How do you hold on to a protein surface where greasy side chains are strung out along helices, with charged and polar groups scattered among them? A binder has to cover the hydrophobic stretch, fit its contours, and leave the polar groups either a partner or a way out to water. Our target is a diguanylate cyclase from Rhodospirillales, possibly just one domain of it, and our binder is a 63-residue miniprotein that meets it with two helices joined by a loop.

Here is the target: MKPEEVFASLTAFQQGLAGHFDWLHRWYQAVLNRQDGVKFPDPAACACPFDQWHKNAGGTPFADFPDFAQLAAEHDEVHDKAAQLSGRAQAGLTVTTSDYETLMMSVLSFGATAQSLEREVWKALATVDPLTGLSNRQSMRTHLMGERDRAIRQKLPLSLALADIDHFKKINDGFGHSQGDKVLRAVAAVLKATVRPYDVVYRYGGEEFLLCLPGTNAENGALVLERIRAAIAALELTDDRGTPIPVTATFGIAEINADLSVDDAIELADRALYDGKLGGRNKVVITA

And here is the starting binder: SKEKEKRLEEMKEEVEENVDEVAEYYGFSDEVTEAIKELMKELTIKTYEKLFDMVLEVQKLKN

Predicted complex (target, then binder):
């Protein structure tokens, strides 16, 4: 998802919420001022701008979280309670302080769930690269430190690899940035499809990726990377006119041990990557 | 009302932090980043101000 689509989604969510709270404010004023000429707004949940937002939000990041469904349920509850109270008021029955408090508890619960859902979406955006769907660099260091500590405790190997798309600037300059984005998505898809479920792939930079390979020594890691390298080289990407876009990548891999920090291992992998670039690109290099 | 203003200010600060993290990742200019912050803060105030006012009105009914 592009950055502008992300902010449009957040804006639409806020607009749906604003519509609901505006409706509730008008409803509340009608109940408090039920003198002649004051009309209750339509109490139906389906008439509320929030319902319109929720029904159209299935393709957005909001739909990935349990609070998405819970927010809709709490929205319906607020409208149901409001409809019951306004029905009593229109029938000439008393609406008590206890009735208002019960509704307000539902309103506050809806508000809290809305804030929680928005916070989850912001957190996901800060940890997931929207172009590739990979984890982004922001969350990487903390995760890598945890994996290093686990590997040391369990006496298991751990390898880190850096990958860089060969000549990516030339791809952007020759085919345009839209085609460069297609290359990034295709390379990310190969990475995700080839690694194991416990492996993690990060978008480390604009054209760089980092792989965390738990339980894997550098030699076995290089075999995995060679499969990835070959799959990238075999991609049959074209521009909008059908012109082939050849793509290769270069990899450097280093094993983490008790004597190396995460930063040290990244630096070793980066030096191996650099050697691979000097050595002709489109290759996997193991640090010595 | 002091609680309302405090809560709204906390929400604005959270919006700024969220925008800064996204802007750093995408490489937005400072000018674009500040424009997004102001937009998102204004929307947050508009969304929640009425909710907080209603909470305070209900609390007055108890007293």
């Amino acid at each position: 998802m592009k950055p502008e689509e992300v902010f449009a989604s957040l804006t639409a969510f806020q607009q749906g919420l604003a519509g609901h709270f505006d409706w509730l404010h008008r409803w509340y004023q009608a109940v408090l001022n039920r003198q002649d000429g004051v009309k209750f707004p339509d109490p139906a949940a389906c008439a509320c701008p929030f319902d319109q937002w929720h029904k159209n939000a299935g393709g957005t990041p909001f739909a990935d979280f349990p609070d998405f469904a819970q927010l809709a349920a709490e929205h319906d509850e607020v409208h149901d309670k409001a409809a019951q109270l306004s029905g009593r008021a229109q029938a000439g029955l008393t609406v008590t302080t206890s009735d208002y408090e019960t509704l307000m508890m539902s309103v506050l619960s809806f508000g809290a769930t809305a804030q929680s859902l928005e916070r989850e979406v912001w957190k996901a955006l800060a940890t997931v690269d929207p172009l590739t769907g990979l984890s982004n660099r922001q969350s990487m260091r903390t995760h890598l430190m945890g994996e290093r500590d686990r590997a040391i405790r369990q006496k298991l190997p751990l390898s880190l690899a850096l990958a860089d798309i060969d000549h990516f600037k030339k791809i952007n300059d020759g085919f345009g940035h839209s085609q460069g984005d297609k290359v990034l998505r295709a390379v990310a898809a190969v990475l995700k499809a080839t690694v194991r479920p416990y492996d993690v792939v990060y978008r480390y930079g604009g054209e760089e990726f980092l792989l965390c390979l738990p339980g894997t020594n550098a030699e076995n890691g290089a075999l995995v990377l060679e499969r990835i390298r070959a799959a990238i080289a075999a991609l049959e990407l074209t521009d909008d006119r059908g012109t082939p876009i050849p793509v290769t990548a270069t990899f450097g891999i280093a094993e983490i041990n008790a004597d190396l920090s995460v930063d040290d291992a990244i630096e070793l992998a980066d030096r191996a990557l650099y050697d691979g670039k000097l050595g002709g690109r489109n290759k996997v290099v193991i640090t010595a | 009302s002091k609680e309302k203003e405090k809560r709204l200010e906390e929400m604005k600060e959270e919006v700024e932090e969220n925008v800064d993290e996204v802007a750093e990742y995408y490489g937005f200019s400072d000018e674009v980043t500040e424009a997004i912050k102001e937009l998102m803060k204004e929307l947050t105030i508009k969304t929640y101000e009425k909710l907080f006012d209603m909470v305070l009105e209900v609390q007055k009914l108890k007293n």

Every structure and every change in binding comes from a computer model, and none is measured.

At the outset, the binder's first helix lies against target residues Q115, R119 and W122, and its second runs from target F7, past F21, to M104. Each round makes one or more mutations in the best design so far, which we call the template.

We begin with Y25->W and Y26->V, at the end of the first helix. Binder Y25 rests against target D129 and N136, and Y26 against target P3 and P130. The pair underperforms in silico. The model cannot place this variant reliably, so we have no new contacts to read, and either the bulkier ring at 25 or the missing ring at 26 could be responsible.

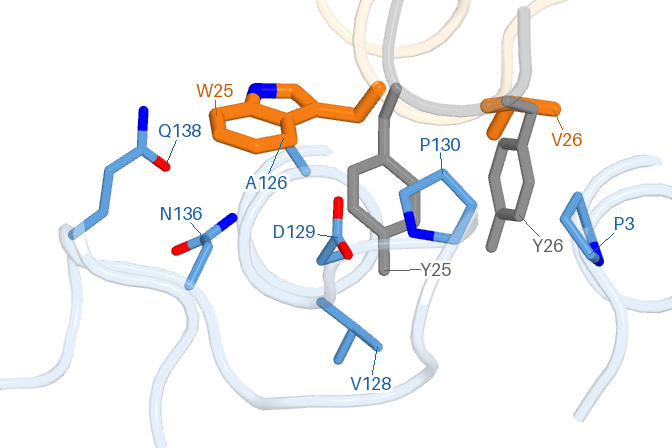
Y25->W and Y26->V near target P3, D129, P130 and N136, with old side chains in gray, new ones in orange and target residues in blue. Throughout, dashed lines are the polar contacts of just the one model drawn; the text counts only contacts that most of the models share.

Round two combines M11->H with V22->M. Binder M11 touches target Q115, while V22 sits against the rings of target F7 and W122. This combination is predicted to diminish binding. No dependable pose emerges; a longer side chain may crowd those rings, but we cannot separate that from the effect of the more polar histidine.

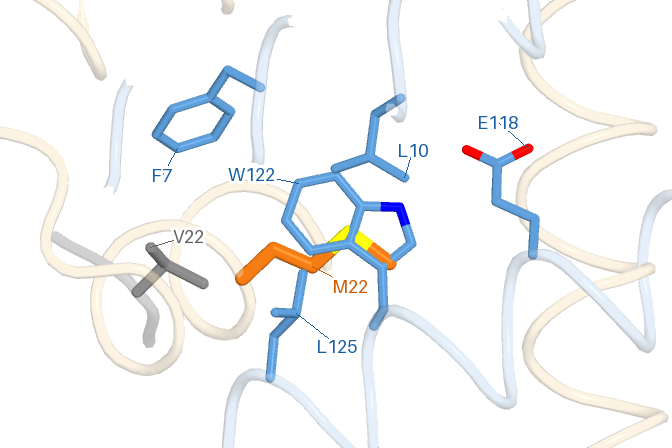
V22->M, overlaid on the template's pose, near target F7, L10, W122 and L125.

Next comes M54->R, in the second helix, where the methionine lies against target L24, H25 and Y28. The mutation is expected to hurt. Where the variant sits is uncertain, but a plausible reading is that this largely nonpolar patch offers a charged group little in return for shedding water.

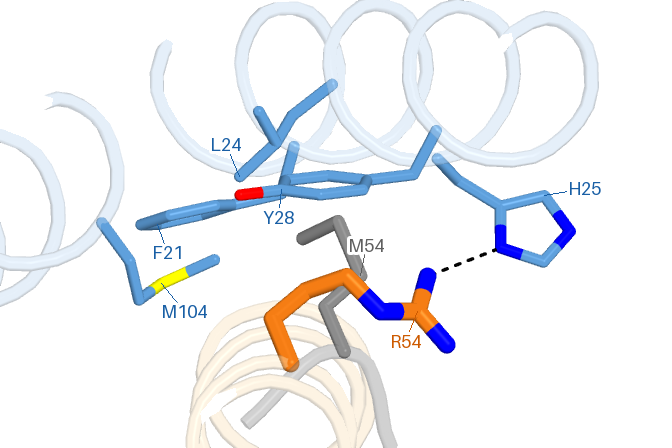
M54->R beside target L24, H25, Y28 and M104.

Round four, Y26->F, removes only the hydroxyl from the ring that touches target P3 and P130. The result is a predicted loss, and the starting design remains our template. The hydroxyl seems to matter, although without a trustworthy pose we cannot say how.

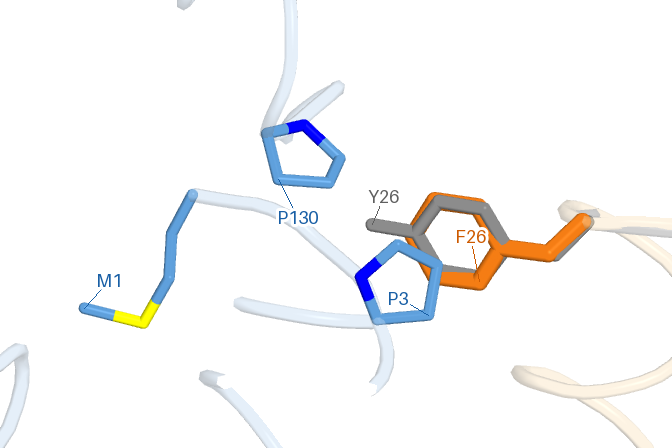
Y26->F, superimposed on the template's pose, with target M1, P3 and P130.

Now consider T47->A, midway along the second helix. The threonine hydrogen bonds to both the side chain and the backbone of target Q14, and touches target L17, A18 and F21. Alanine outperforms it in silico and enters the template. It keeps the contacts with L17 and A18, while binder L43 now reaches target Q14 and binder Y48 reaches target L17. The smaller side chain probably lets the helix settle closer, which would repay the lost hydrogen bonds.

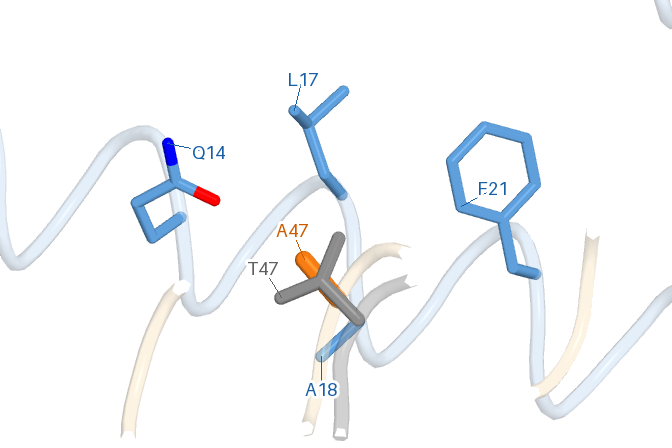
T47->A facing target Q14, L17, A18 and F21.

Round six brings Y48->W and K62->L. Binder Y48 lies against target L17, F21 and Q115, and K62, near the end of the chain, forms a salt bridge with target E101. Together they are predicted to boost binding greatly, and both are carried forward. Tryptophan keeps the tyrosine's partners and extends to target G111 and A114, whose small size leaves room for a broad ring. Leucine exchanges the salt bridge for packing against target L32, T97 and Y100. Nearby, binder V55 gains target M104 and binder V58 gains target L32. Fuller hydrophobic coverage is the likely explanation, though we cannot divide the credit between the mutations.

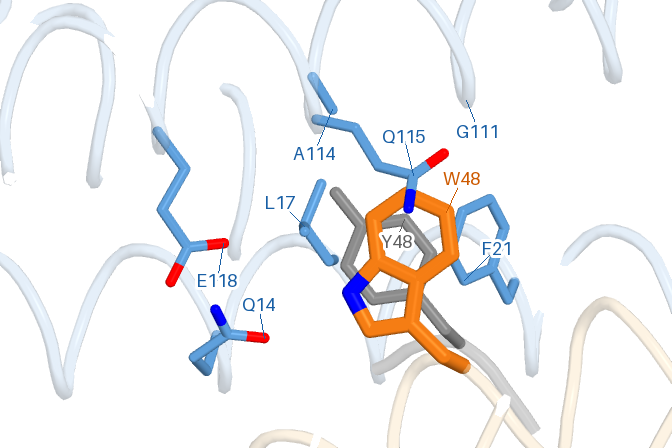
Y48->W among target L17, F21, G111, A114 and Q115.

Back on the first helix, we have E14->K, E21->D and Y26->A. Binder E14 pairs with target R119, E21 only grazes target A126 and Q138, and Y26 still meets target P3 and P130. This set is predicted to be severely damaging. The model finds no convincing placement. Putting a positive charge opposite an arginine and stripping away an aromatic ring are both reasonable suspects.

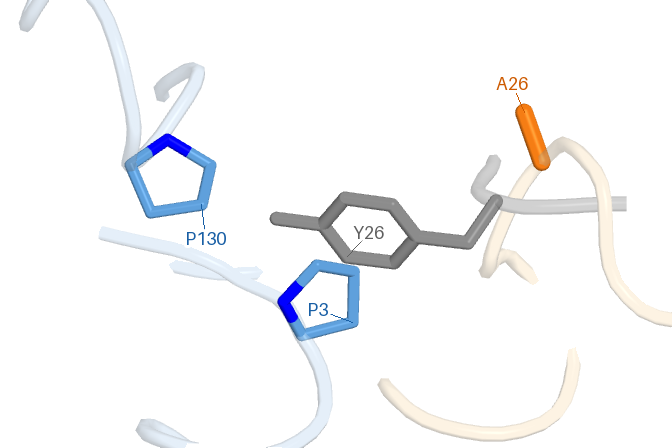
Y26->A, laid onto the template's pose, next to target P3 and P130.

Round eight makes N18->Y, A47->M and W48->Y. Binder N18 touches target W122, A47 sits against target L17 and A18, and W48 spans the patch from target F21 to A114. We get a large predicted loss, with no reliable structure to inspect. Restoring bulk at 47 and shrinking the ring at 48 might undo the close fit there, but the new tyrosine at 18 could also contribute.

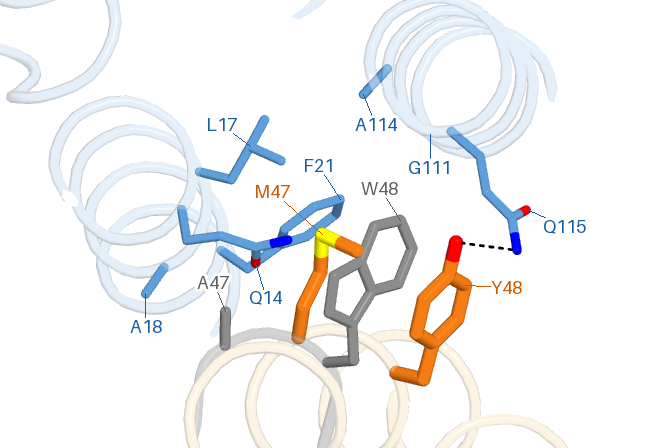
W48->Y and A47->M with target L17, A18, F21, G111 and A114.

With L61->N we move to the far end of the second helix, where the leucine contacts target L32. The variant underperforms the template in silico. Asparagine makes a hydrogen bond to target Y28, but target L32 loses its contact with both this position and binder V58. Apparently the polar bond does not make up for the hydrophobic packing.

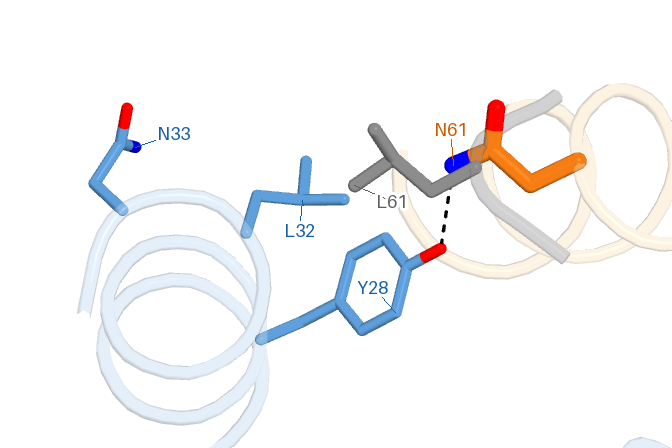
L61->N near target Y28, L32 and N33.

Round ten is F28->Y, in the binder's loop, where the phenylalanine leans on target P3 and F7. Adding the hydroxyl is predicted to be advantageous, so the template takes it. The tyrosine stays on F7, loses P3 and shows no new hydrogen bond to the target. These contacts do not explain the gain.

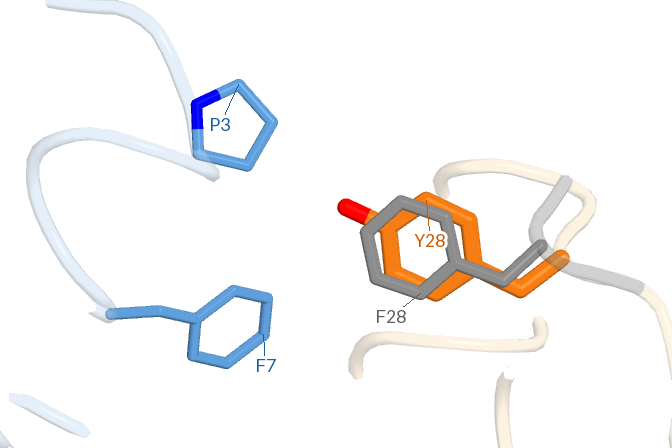
F28->Y in the binder, alongside target P3 and F7.

Then come E9->K and D20->E in the first helix, with I45->V in the second. None of the original residues makes lasting contact with the target. The trio is expected to help, and all three are kept. The new side chains make no lasting contact either, yet the region around the loop shifts: binder Y28 moves from target F7 to P3 and hydrogen bonds to the backbone of target M1, and binder Y26 trades target P3 for V6. The effect may be indirect, through the binder's own packing or charge, and no single mutation can claim it.

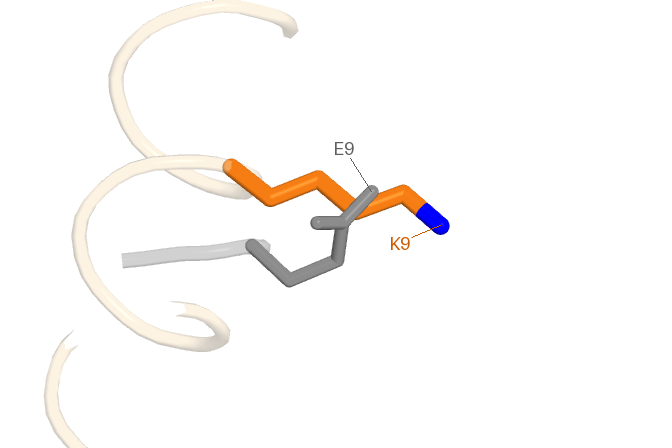
E9->K, with no target residue close enough to be drawn.

Round twelve, E14->D, shortens the side chain that lies along target R119 and forms a salt bridge with it. The change is predicted to diminish binding. Aspartate has no stable contact with the target. Since the charge is unchanged, the likely issue is reach: one methylene less seems to leave the carboxylate short of the arginine.

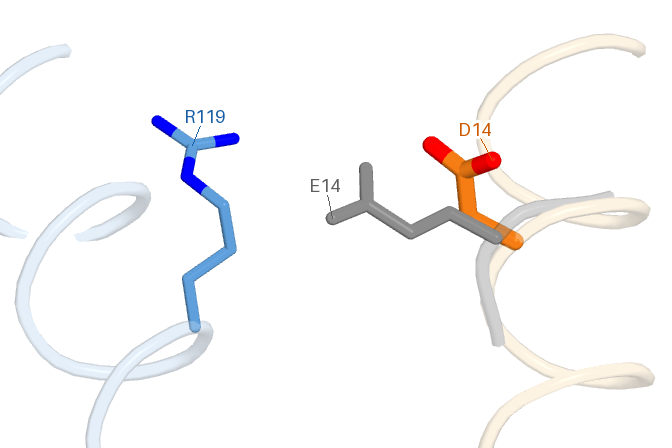
E14->D opposite target R119.

In round thirteen the mutations are V19->F and K50->R. Binder V19 touches target W122, and K50 rests on target F21 while forming a salt bridge with target D22. In silico, this variant underperforms by a wide margin. Phenylalanine keeps W122 and adds target V6; arginine keeps the salt bridge and adds target H25. But look at the neighbours: binder V22 loses target F7, binder Y26 loses target V6, and binder M40 slides from target T11 to F7. Extra bulk at either position may be displacing packing that already fitted well.

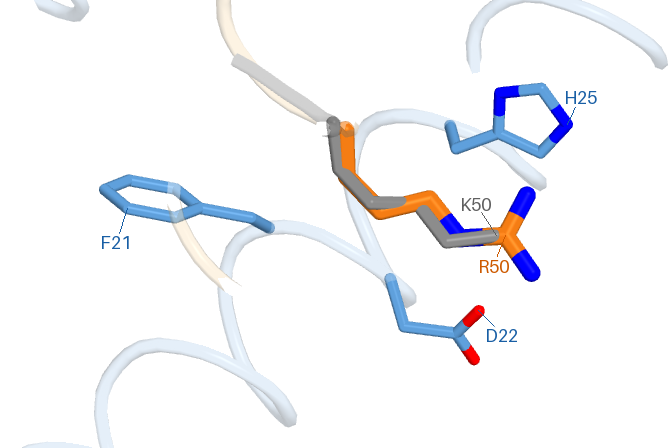
K50->R with target F21, D22 and H25.

Round fourteen tries Y26->F on the current template, where the tyrosine touches target V6 and P130. The mutation is expected to hurt here too. Phenylalanine retains both partners, so the contacts offer no clear reason. Still, the same outcome on two templates suggests that the hydroxyl contributes, perhaps by suiting the polar surroundings of the target's loops.

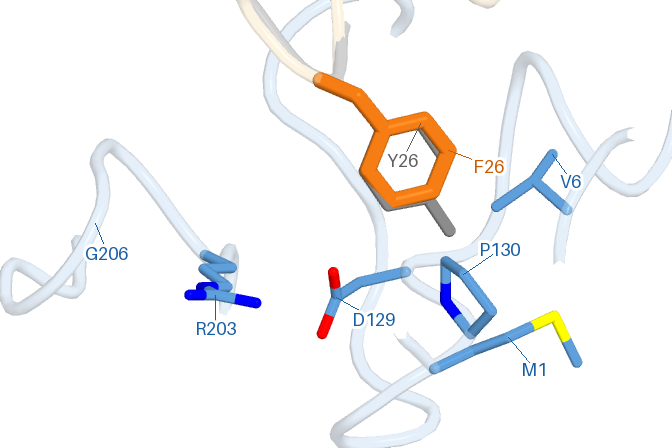
Y26->F among target V6, D129, P130, R203 and G206.

The best design is therefore the template from round eleven, which far outperforms the start in silico. It carries E9->K, D20->E, F28->Y, I45->V, T47->A, Y48->W and K62->L.

Here is its sequence: SKEKEKRLKEMKEEVEENVEEVAEYYGYSDEVTEAIKELMKELTVKAWEKLFDMVLEVQKLLN

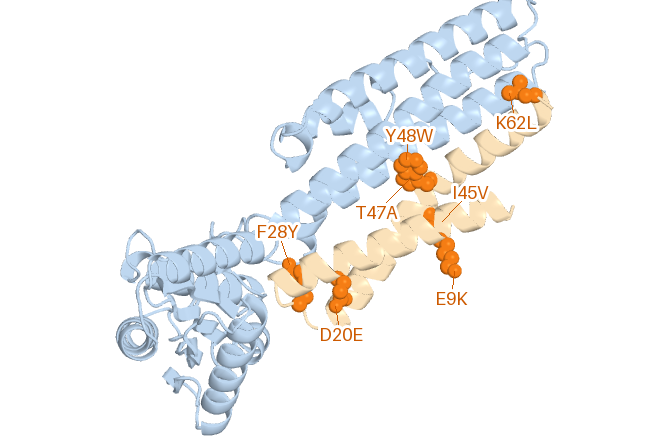
The whole final complex, with the target in pale blue, the binder in pale orange and the side chains that differ from the start as orange spheres.

So what does this target want? Along the binder's second helix, the predictions favor a closely fitting hydrophobic face: a small alanine at 47 against target L17 and A18, methionine at 54 against target L24 and Y28, and leucine at 61. They also favor tryptophan at 48, stretching from target F21 to G111 and A114, together with leucine at 62, although those two arrive as a pair.

On the first helix and loop, they favor tyrosine over phenylalanine at binder positions 26 and 28. With less certainty, since the evidence comes from combined mutations, they favor keeping binder Y25 against target D129 and compact valines at 19 and 22 against target W122. Binder position 14 appears to need the full length of glutamate to reach target R119, and the best design retains lysine at 50 opposite target D22.

What the predictions discourage is putting charged or polar groups at binder positions 54 and 61, shortening the acid at 14, replacing the tyrosine at 26 and, probably, adding bulk where binder and target already sit close.